The starting design was a 117-residue nanobody set against a DUF7674 domain-containing protein from Dyadobacter.

Target: MITQFQIIGLLKHELPKMNGKAYFSEIPRAFSSIHASIYCLSDFTRKNLESKHFKTARKCFALAEKIYLDGDIMVQLLIERVFIDSLILEKTIKGKNHLETLIPPVLQKIYLTHQEQISPSHT

Starting nanobody: QVQLQESGGGLVQPGGSLRLSCAASGSSLRLYIAGWYRQAPGKQREPVAISYSEDITQYAEPVKGRFTISRDNAQNKVYLQMNSLKPEDTAVYYCWLFRPARQTSSWGQGTQVTVSS

Structure prediction before any mutation:
Amino acid sequence: MITQFQIIGLLKHELPKMNGKAYFSEIPRAFSSIHASIYCLSDFTRKNLESKHFKTARKCFALAEKIYLDGDIMVQLLIERVFIDSLILEKTIKGKNHLETLIPPVLQKIYLTHQEQISPSHT
Amino acid sequence: QVQLQESGGGLVQPGGSLRLSCAASGSSLRLYIAGWYRQAPGKQREPVAISYSEDITQYAEPVKGRFTISRDNAQNKVYLQMNSLKPEDTAVYYCWLFRPARQTSSWGQGTQVTVSS
Repeated sequence: MITQFQIIGLLKHELPKMNGKAYFSEIPRAFSSIHASIYCLSDFTRKNLESKHFKTARKCFALAEKIYLDGDIMVQLLIERVFIDSLILEKTIKGKNHLETLIPPVLQKIYLTHQEQISPSHT
Repeated sequence: QVQLQESGGGLVQPGGSLRLSCAASGSSLRLYIAGWYRQAPGKQREPVAISYSEDITQYAEPVKGRFTISRDNAQNKVYLQMNSLKPEDTAVYYCWLFRPARQTSSWGQGTQVTVSS
């Protein structure tokens, strides 16, 4: 089982080229380091999709799915409310919606549910 | 650019309660980490409660169990329910929104909370 305390090390080991901040600059690190790390994973995934680095993007999605499936309840919330929701809110894919084809099945269900909550579809 | 307006501050006796409200306009609250900071006279501004999402919150140790942050993304509002207030809670309370994509903050002008007998 993956706990919130293992996430930073796991990300550094599996994605050594991920170069985002592991903290939010105006929040004390005790408040934000795990949240910032998951946001960084989401941002890195999005940037690789935008750059058409699909192999890296698939690795990011697979890692997010592993973290979700093996994680405790707080880790699962971080994937649902930080990783997935940041993808929806930041609108990273221009007109083609590559997210729906690359998101692993377990996360895709969460993505579609939250997308409907955030931007309800038309009738 | 998001604009913030706090309300709900005032004078209250020890043990009393107040509910602070922060109305956000100009942008969707869903884009933001939201929080309340406070600044007592002669002290640095400090975080009190942070809402990372509807379901993920964090509190400063002195207020755990007494204060509750909540948000209403549909109405673009952030709340701080303050119960069991103590004189040491006396401060100016600031609504705060943080945009992770830009690493930038927006602040309200503050609302005074005074707890005295």

Numbering is sequential along each chain, with no antibody scheme. The nanobody's CDR2 lay between the target's Phe31 loop and its helical Leu77, Leu78 and Arg81. CDR1 touched the target's Phe24, Ile27, His35 and Leu89, while CDR3 reached its Phe24, Glu26, Tyr39 and Glu90.

All structures and changes in binding were computed, not measured. Each mutant was made from the best design so far, called the reference, and compared with it.

## Mutant 1: positions 56 and 101

With isoleucine 56 to leucine and alanine 101 to serine, predicted binding dropped. In CDR2, Ile56 had rested on the target's Leu77 and Leu78; in CDR3, the backbone of Ala101 had hydrogen-bonded to the target's Tyr39. The mutant could not be placed reliably, and neither replacement could be singled out.

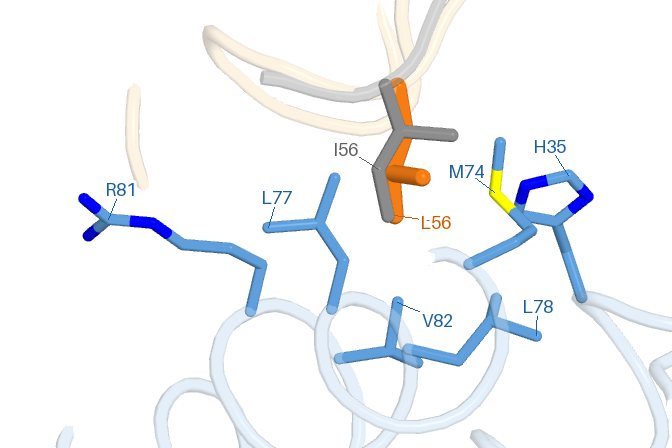
Isoleucine 56 to leucine near the target's Leu77 and Leu78, with the old side chain gray, the new one orange and target residues blue. These views use one predicted model apiece and draw its polar contacts as dashes; some don't hold up in repeat predictions, and the text doesn't count them.

## Mutant 2: position 56

Isoleucine 56 to valine came out negative for computed binding. Again no dependable pose emerged. Valine is a carbon shorter and may have covered the target's Leu77 and Leu78 less well.

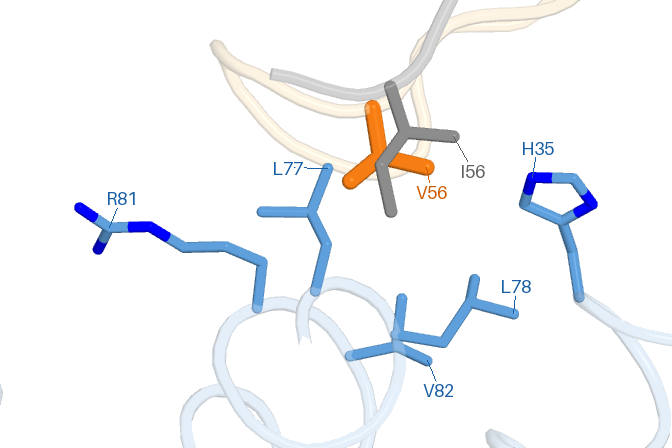
Isoleucine 56 to valine near the target's Leu77 and Leu78.

## Mutant 3: positions 53 and 55

The predicted affinity conferred by serine 53 to isoleucine and aspartate 55 to glutamate exceeded the reference's. Both CDR2 positions kept their hold on the target's Arg81, position 55 through a salt bridge, and both newly reached its Leu77. The added hydrocarbon plausibly suited this leucine-rich helix, although framework contacts with the target's Pro28 and Phe31 were lost. Both replacements were carried forward.

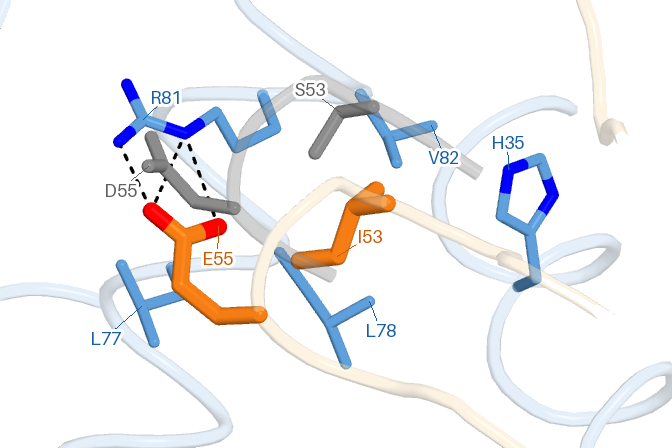
Serine 53 to isoleucine and aspartate 55 to glutamate beside the target's Leu77 and Arg81.

## Mutant 4: position 28

For serine 28 to aspartate, modelled affinity roughly matched the reference. Either side chain at this CDR1 position touched the target's Leu89, which offers a charge no partner. The binder's Phe98 gained contact with the target's Glu26, while Arg30 lost a salt bridge to the target's Asp85. The reference stayed.

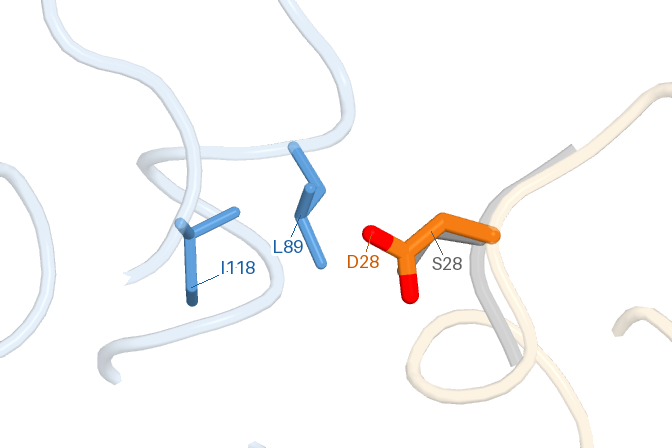
Serine 28 to aspartate near the target's Leu89 and Ile118.

## Mutant 5: position 56

For isoleucine 56 to leucine, this time alone, the prediction was stronger binding. Leucine kept the target's Phe31 and Met74 but gave up Leu78, which the binder's Ile53 picked up. Tyr52 and Gln58 gained the target's His35 and Phe31, respectively. Moving the side chain's branch outward may have let CDR2 settle better. Mutant 1 had carried this leucine in a different background, a caution against judging replacements from combinations. This became the reference.

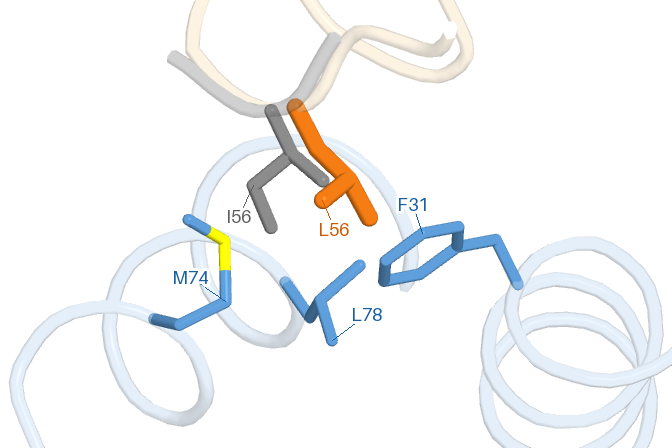
Isoleucine 56 to leucine among the target's Phe31, Met74 and Leu78.

## Mutant 6: positions 53 and 56

Given isoleucine 53 to leucine and leucine 56 to glutamate, predicted binding fell steeply. Leu53 retained the target's Leu77, Leu78 and Arg81, whereas Glu56 only grazed its Phe31 and Met74. A carboxylate against that nonpolar surface was the likelier problem, though the pair was not separated.

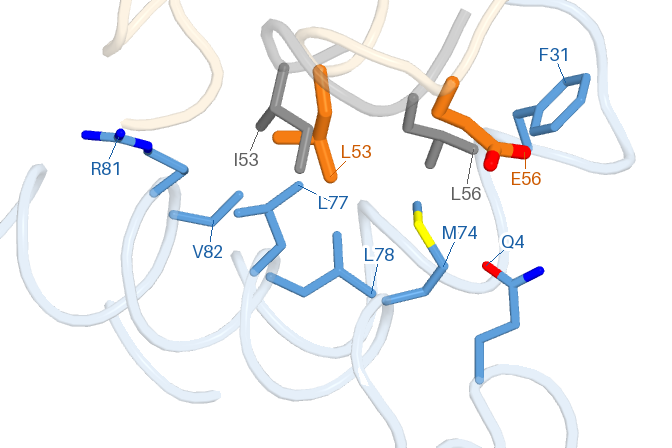
Isoleucine 53 to leucine and leucine 56 to glutamate near the target's Phe31, Met74, Leu78 and Arg81.

## Mutant 7: positions 30 and 99

Arginine 30 to tyrosine with arginine 99 to histidine was computed to be unfavorable for binding. These CDR1 and CDR3 arginines had formed salt bridges with the target's Asp85 and Glu90, respectively. In a shifted pose, Tyr30 left the target's Leu89 and Ile118 for Gln117, and His99 merely brushed Leu89. Losing both positive charges beside acidic residues probably hurt.

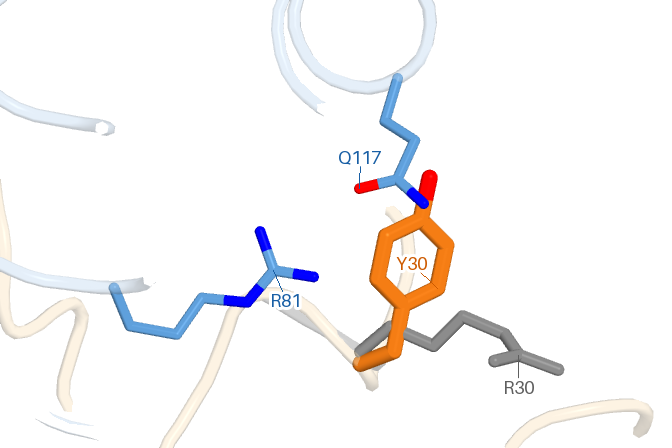
Arginine 30 to tyrosine near the target's Arg81 and Gln117, with the old binder laid onto the new pose.

## Mutant 8: position 58

The expected affinity with glutamine 58 to valine surpassed the reference's. This CDR2 position let go of the target's Pro28 but stayed on Phe31, and the binder's Ile33 gained the target's Phe24. A compact hydrophobe presumably suited the Phe31 ring better than a flexible, polar amide. The valine was kept.

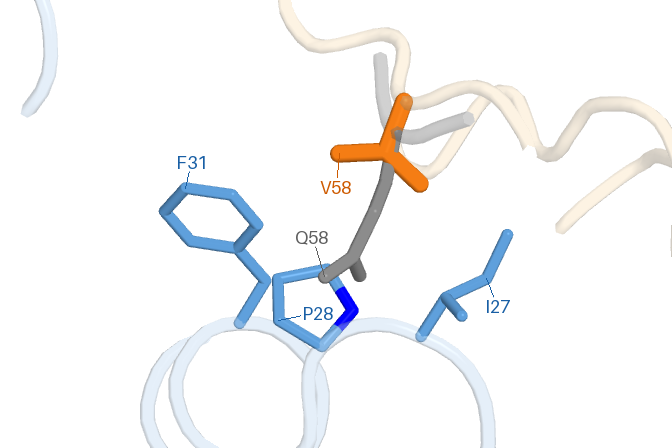
Glutamine 58 to valine beside the target's Pro28 and Phe31.

## Mutant 9: position 53

In the isoleucine 53 to serine mutant, modelled affinity decreased sharply. Ile53 had lain across the target's Leu77, Leu78 and Arg81, and without it no reliable pose was found. This reversal isolated half of mutant 3, suggesting that the design now depended on hydrophobic bulk here.

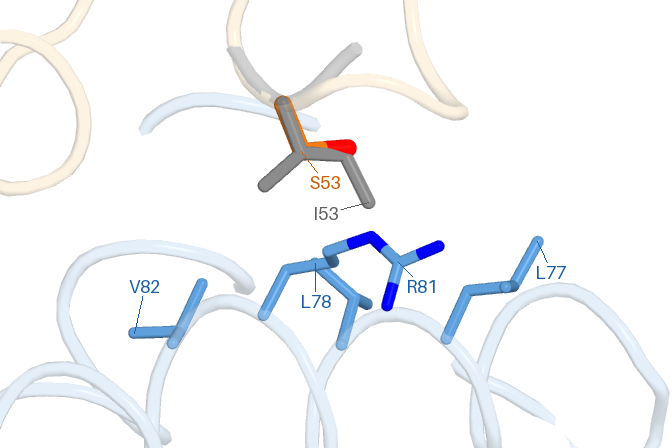
Isoleucine 53 to serine near the target's Leu77, Leu78 and Arg81, with the mutant laid onto the earlier pose.

## Mutant 10: position 28

On serine 28 to aspartate in the newer reference, the computed verdict was that binding went up. Ser28 had no consistent partner, Asp28 only skimmed the target's Leu89, and Leu56 gained the target's Ser33. These contacts did not explain the gain, or the difference from mutant 4. The aspartate was carried forward.

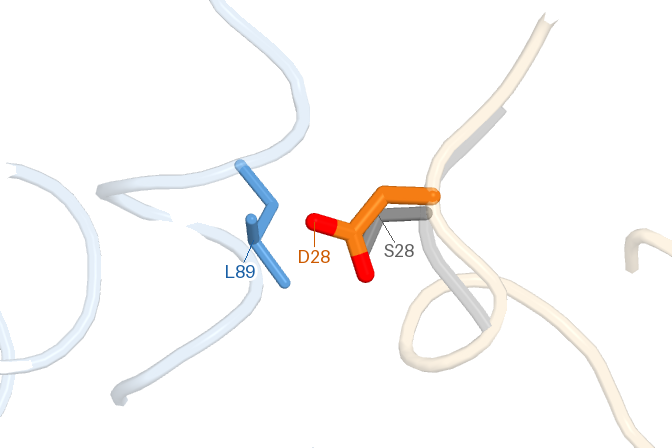
Serine 28 to aspartate near the target's Leu89.

## Mutant 11: position 33

With isoleucine 33 to threonine, predicted binding dropped greatly. In CDR1, Ile33 had nestled against the target's Phe24, Ile27 and His35; threonine scarcely reached His35. The binder's Leu56 and Ala60 also lost the target's Ser33 and Phe31, respectively. A smaller, polar side chain apparently left this largely hydrophobic patch unfilled.

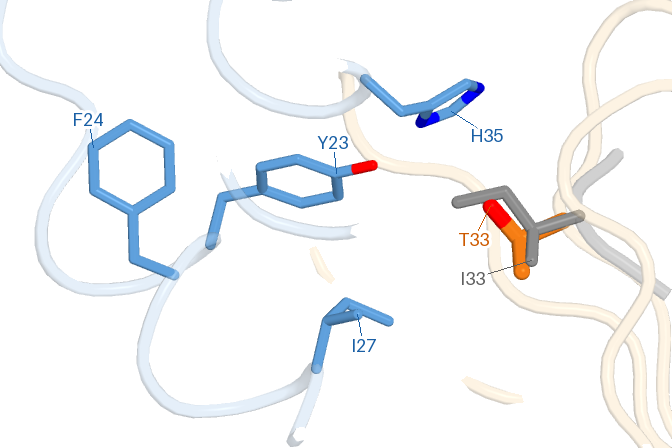
Isoleucine 33 to threonine among the target's Phe24, Ile27 and His35.

## Mutant 12: positions 53 and 58

Isoleucine 53 to serine with valine 58 to glutamate came out strongly negative for computed binding. The replacements removed hydrophobic side chains from the target's Leu77 helix and Phe31, and the pose became uncertain. Serine 53 alone had already been costly, so the glutamate's share was unknown.

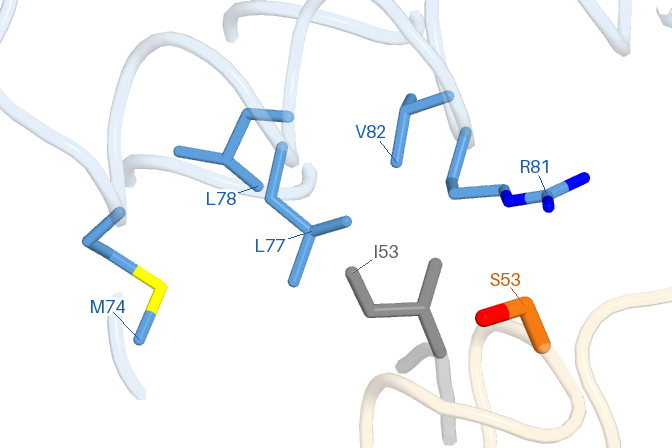
Isoleucine 53 to serine near the target's Leu77, Leu78 and Arg81.

## Mutant 13: positions 50 and 98

The predicted affinity conferred by isoleucine 50 to tryptophan and phenylalanine 98 to asparagine trailed far behind the reference's. Ile50 in CDR2 had touched the target's Phe31, and Phe98 in CDR3 its Phe24 and Glu26. With no trustworthy pose, crowding by tryptophan and loss of the phenyl ring both remained possible causes.

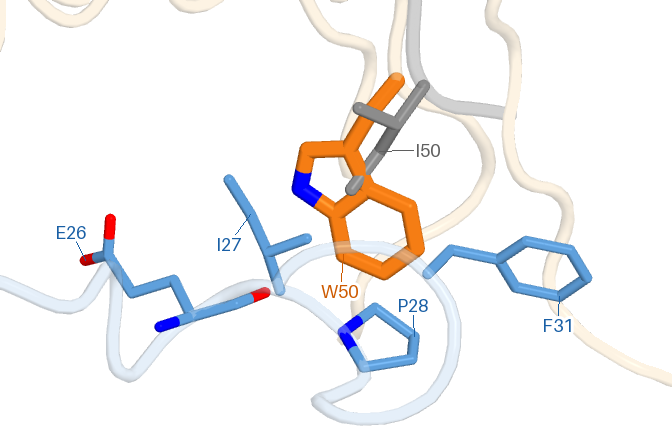
Isoleucine 50 to tryptophan near the target's Pro28 and Phe31.

## Mutant 14: positions 52 and 56

For tyrosine 52 to arginine with leucine 56 to valine, modelled affinity was much reduced. Tyr52 in CDR2 had contacted the target's Phe24, Ile27, Ser32, Ser33 and His35 and hydrogen-bonded to its Phe31 backbone. Leu56 had met the target's Ser33, Met74 and Leu78. No convincing pose remained. Arginine would mimic the tyrosine poorly, but valine 56 had also fared badly in mutant 2.

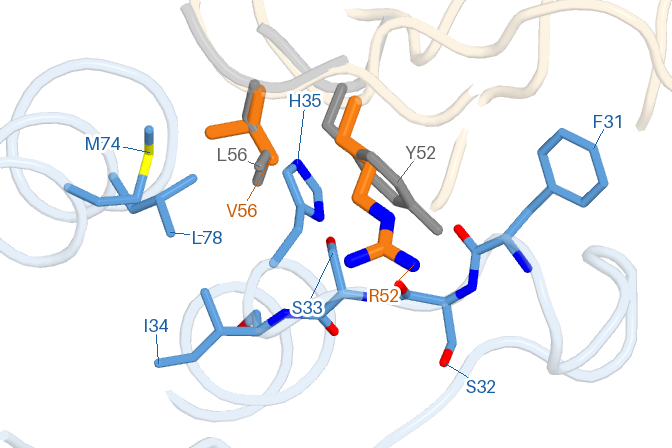
Tyrosine 52 to arginine and leucine 56 to valine near the target's Phe31, His35 and Met74, with the mutant laid onto the earlier pose.

## Mutant 15: position 55

For glutamate 55 to tryptophan, the prediction was much weaker binding. Tryptophan spread over the target's Met74, Leu77 and Leu78 but forfeited the salt bridge to Arg81. The binder's Ile53 also lost the target's Leu77, Leu78 and Arg81, so the large ring seemed to have displaced a valuable neighbor.

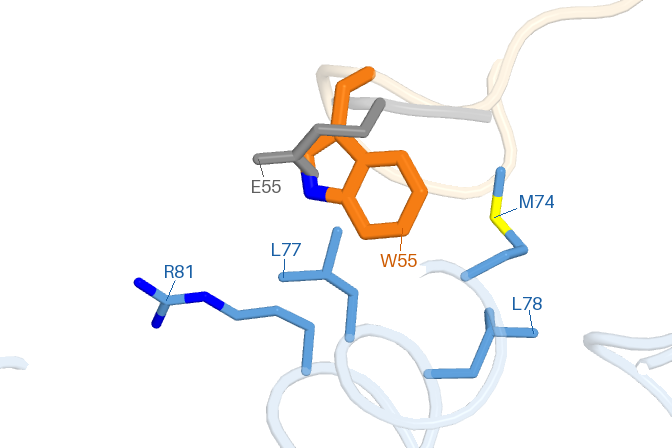
Glutamate 55 to tryptophan beside the target's Met74, Leu77, Leu78 and Arg81.

## Mutant 16: position 55

Given glutamate 55 to arginine, predicted binding declined. Arginine still touched the target's Leu77 but could not form a salt bridge with its Arg81. The pose shifted, and the binder's Ile33 lost the target's Phe24 and Ile27. With mutant 15, this suggested a preference for an acid here.

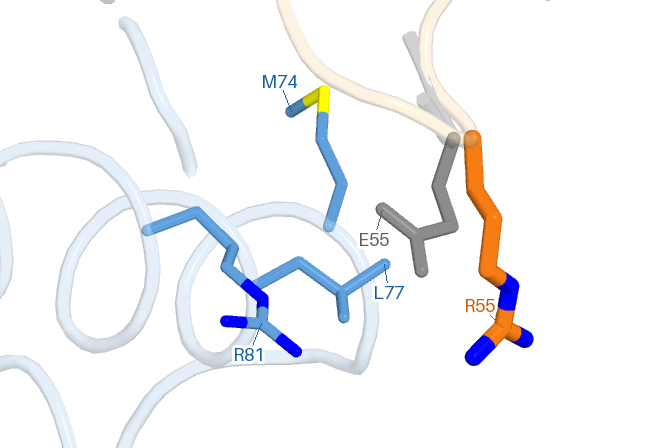
Glutamate 55 to arginine near the target's Leu77 and Arg81.

## The resulting design

Mutant 10 was the overall best, with a confidently modelled interface and far better predicted binding than the start. It carried Asp28, Ile53, Glu55, Leu56 and Val58.

Final nanobody: QVQLQESGGGLVQPGGSLRLSCAASGSDLRLYIAGWYRQAPGKQREPVAISYIEELTVYAEPVKGRFTISRDNAQNKVYLQMNSLKPEDTAVYYCWLFRPARQTSSWGQGTQVTVSS

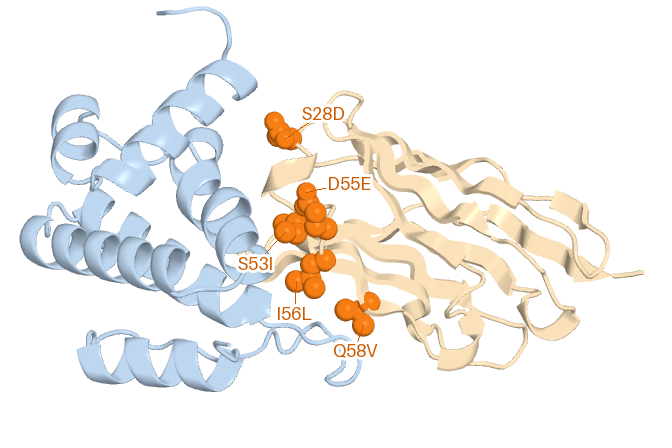
The final complex, with the target pale blue, the binder pale orange and side chains that differ from the start as orange spheres.

The predictions favored hydrophobic side chains of moderate size: Ile53 on the target's Leu77, Leu78 and Arg81; Leu56 by its Met74 and Leu78; Val58 on its Phe31; and Ile33 against its Phe24, Ile27 and His35. They also favored Glu55 opposite the target's Arg81. The binder's Tyr52, Ile50, Phe98, Arg30 and Arg99 looked worth keeping, though each was changed only as part of a pair. Asp28 helped in one background, for unclear reasons.

The predictions argued against small polar residues at binder positions 33 and 53, valine and probably a charge at 56, and tryptophan or arginine at 55.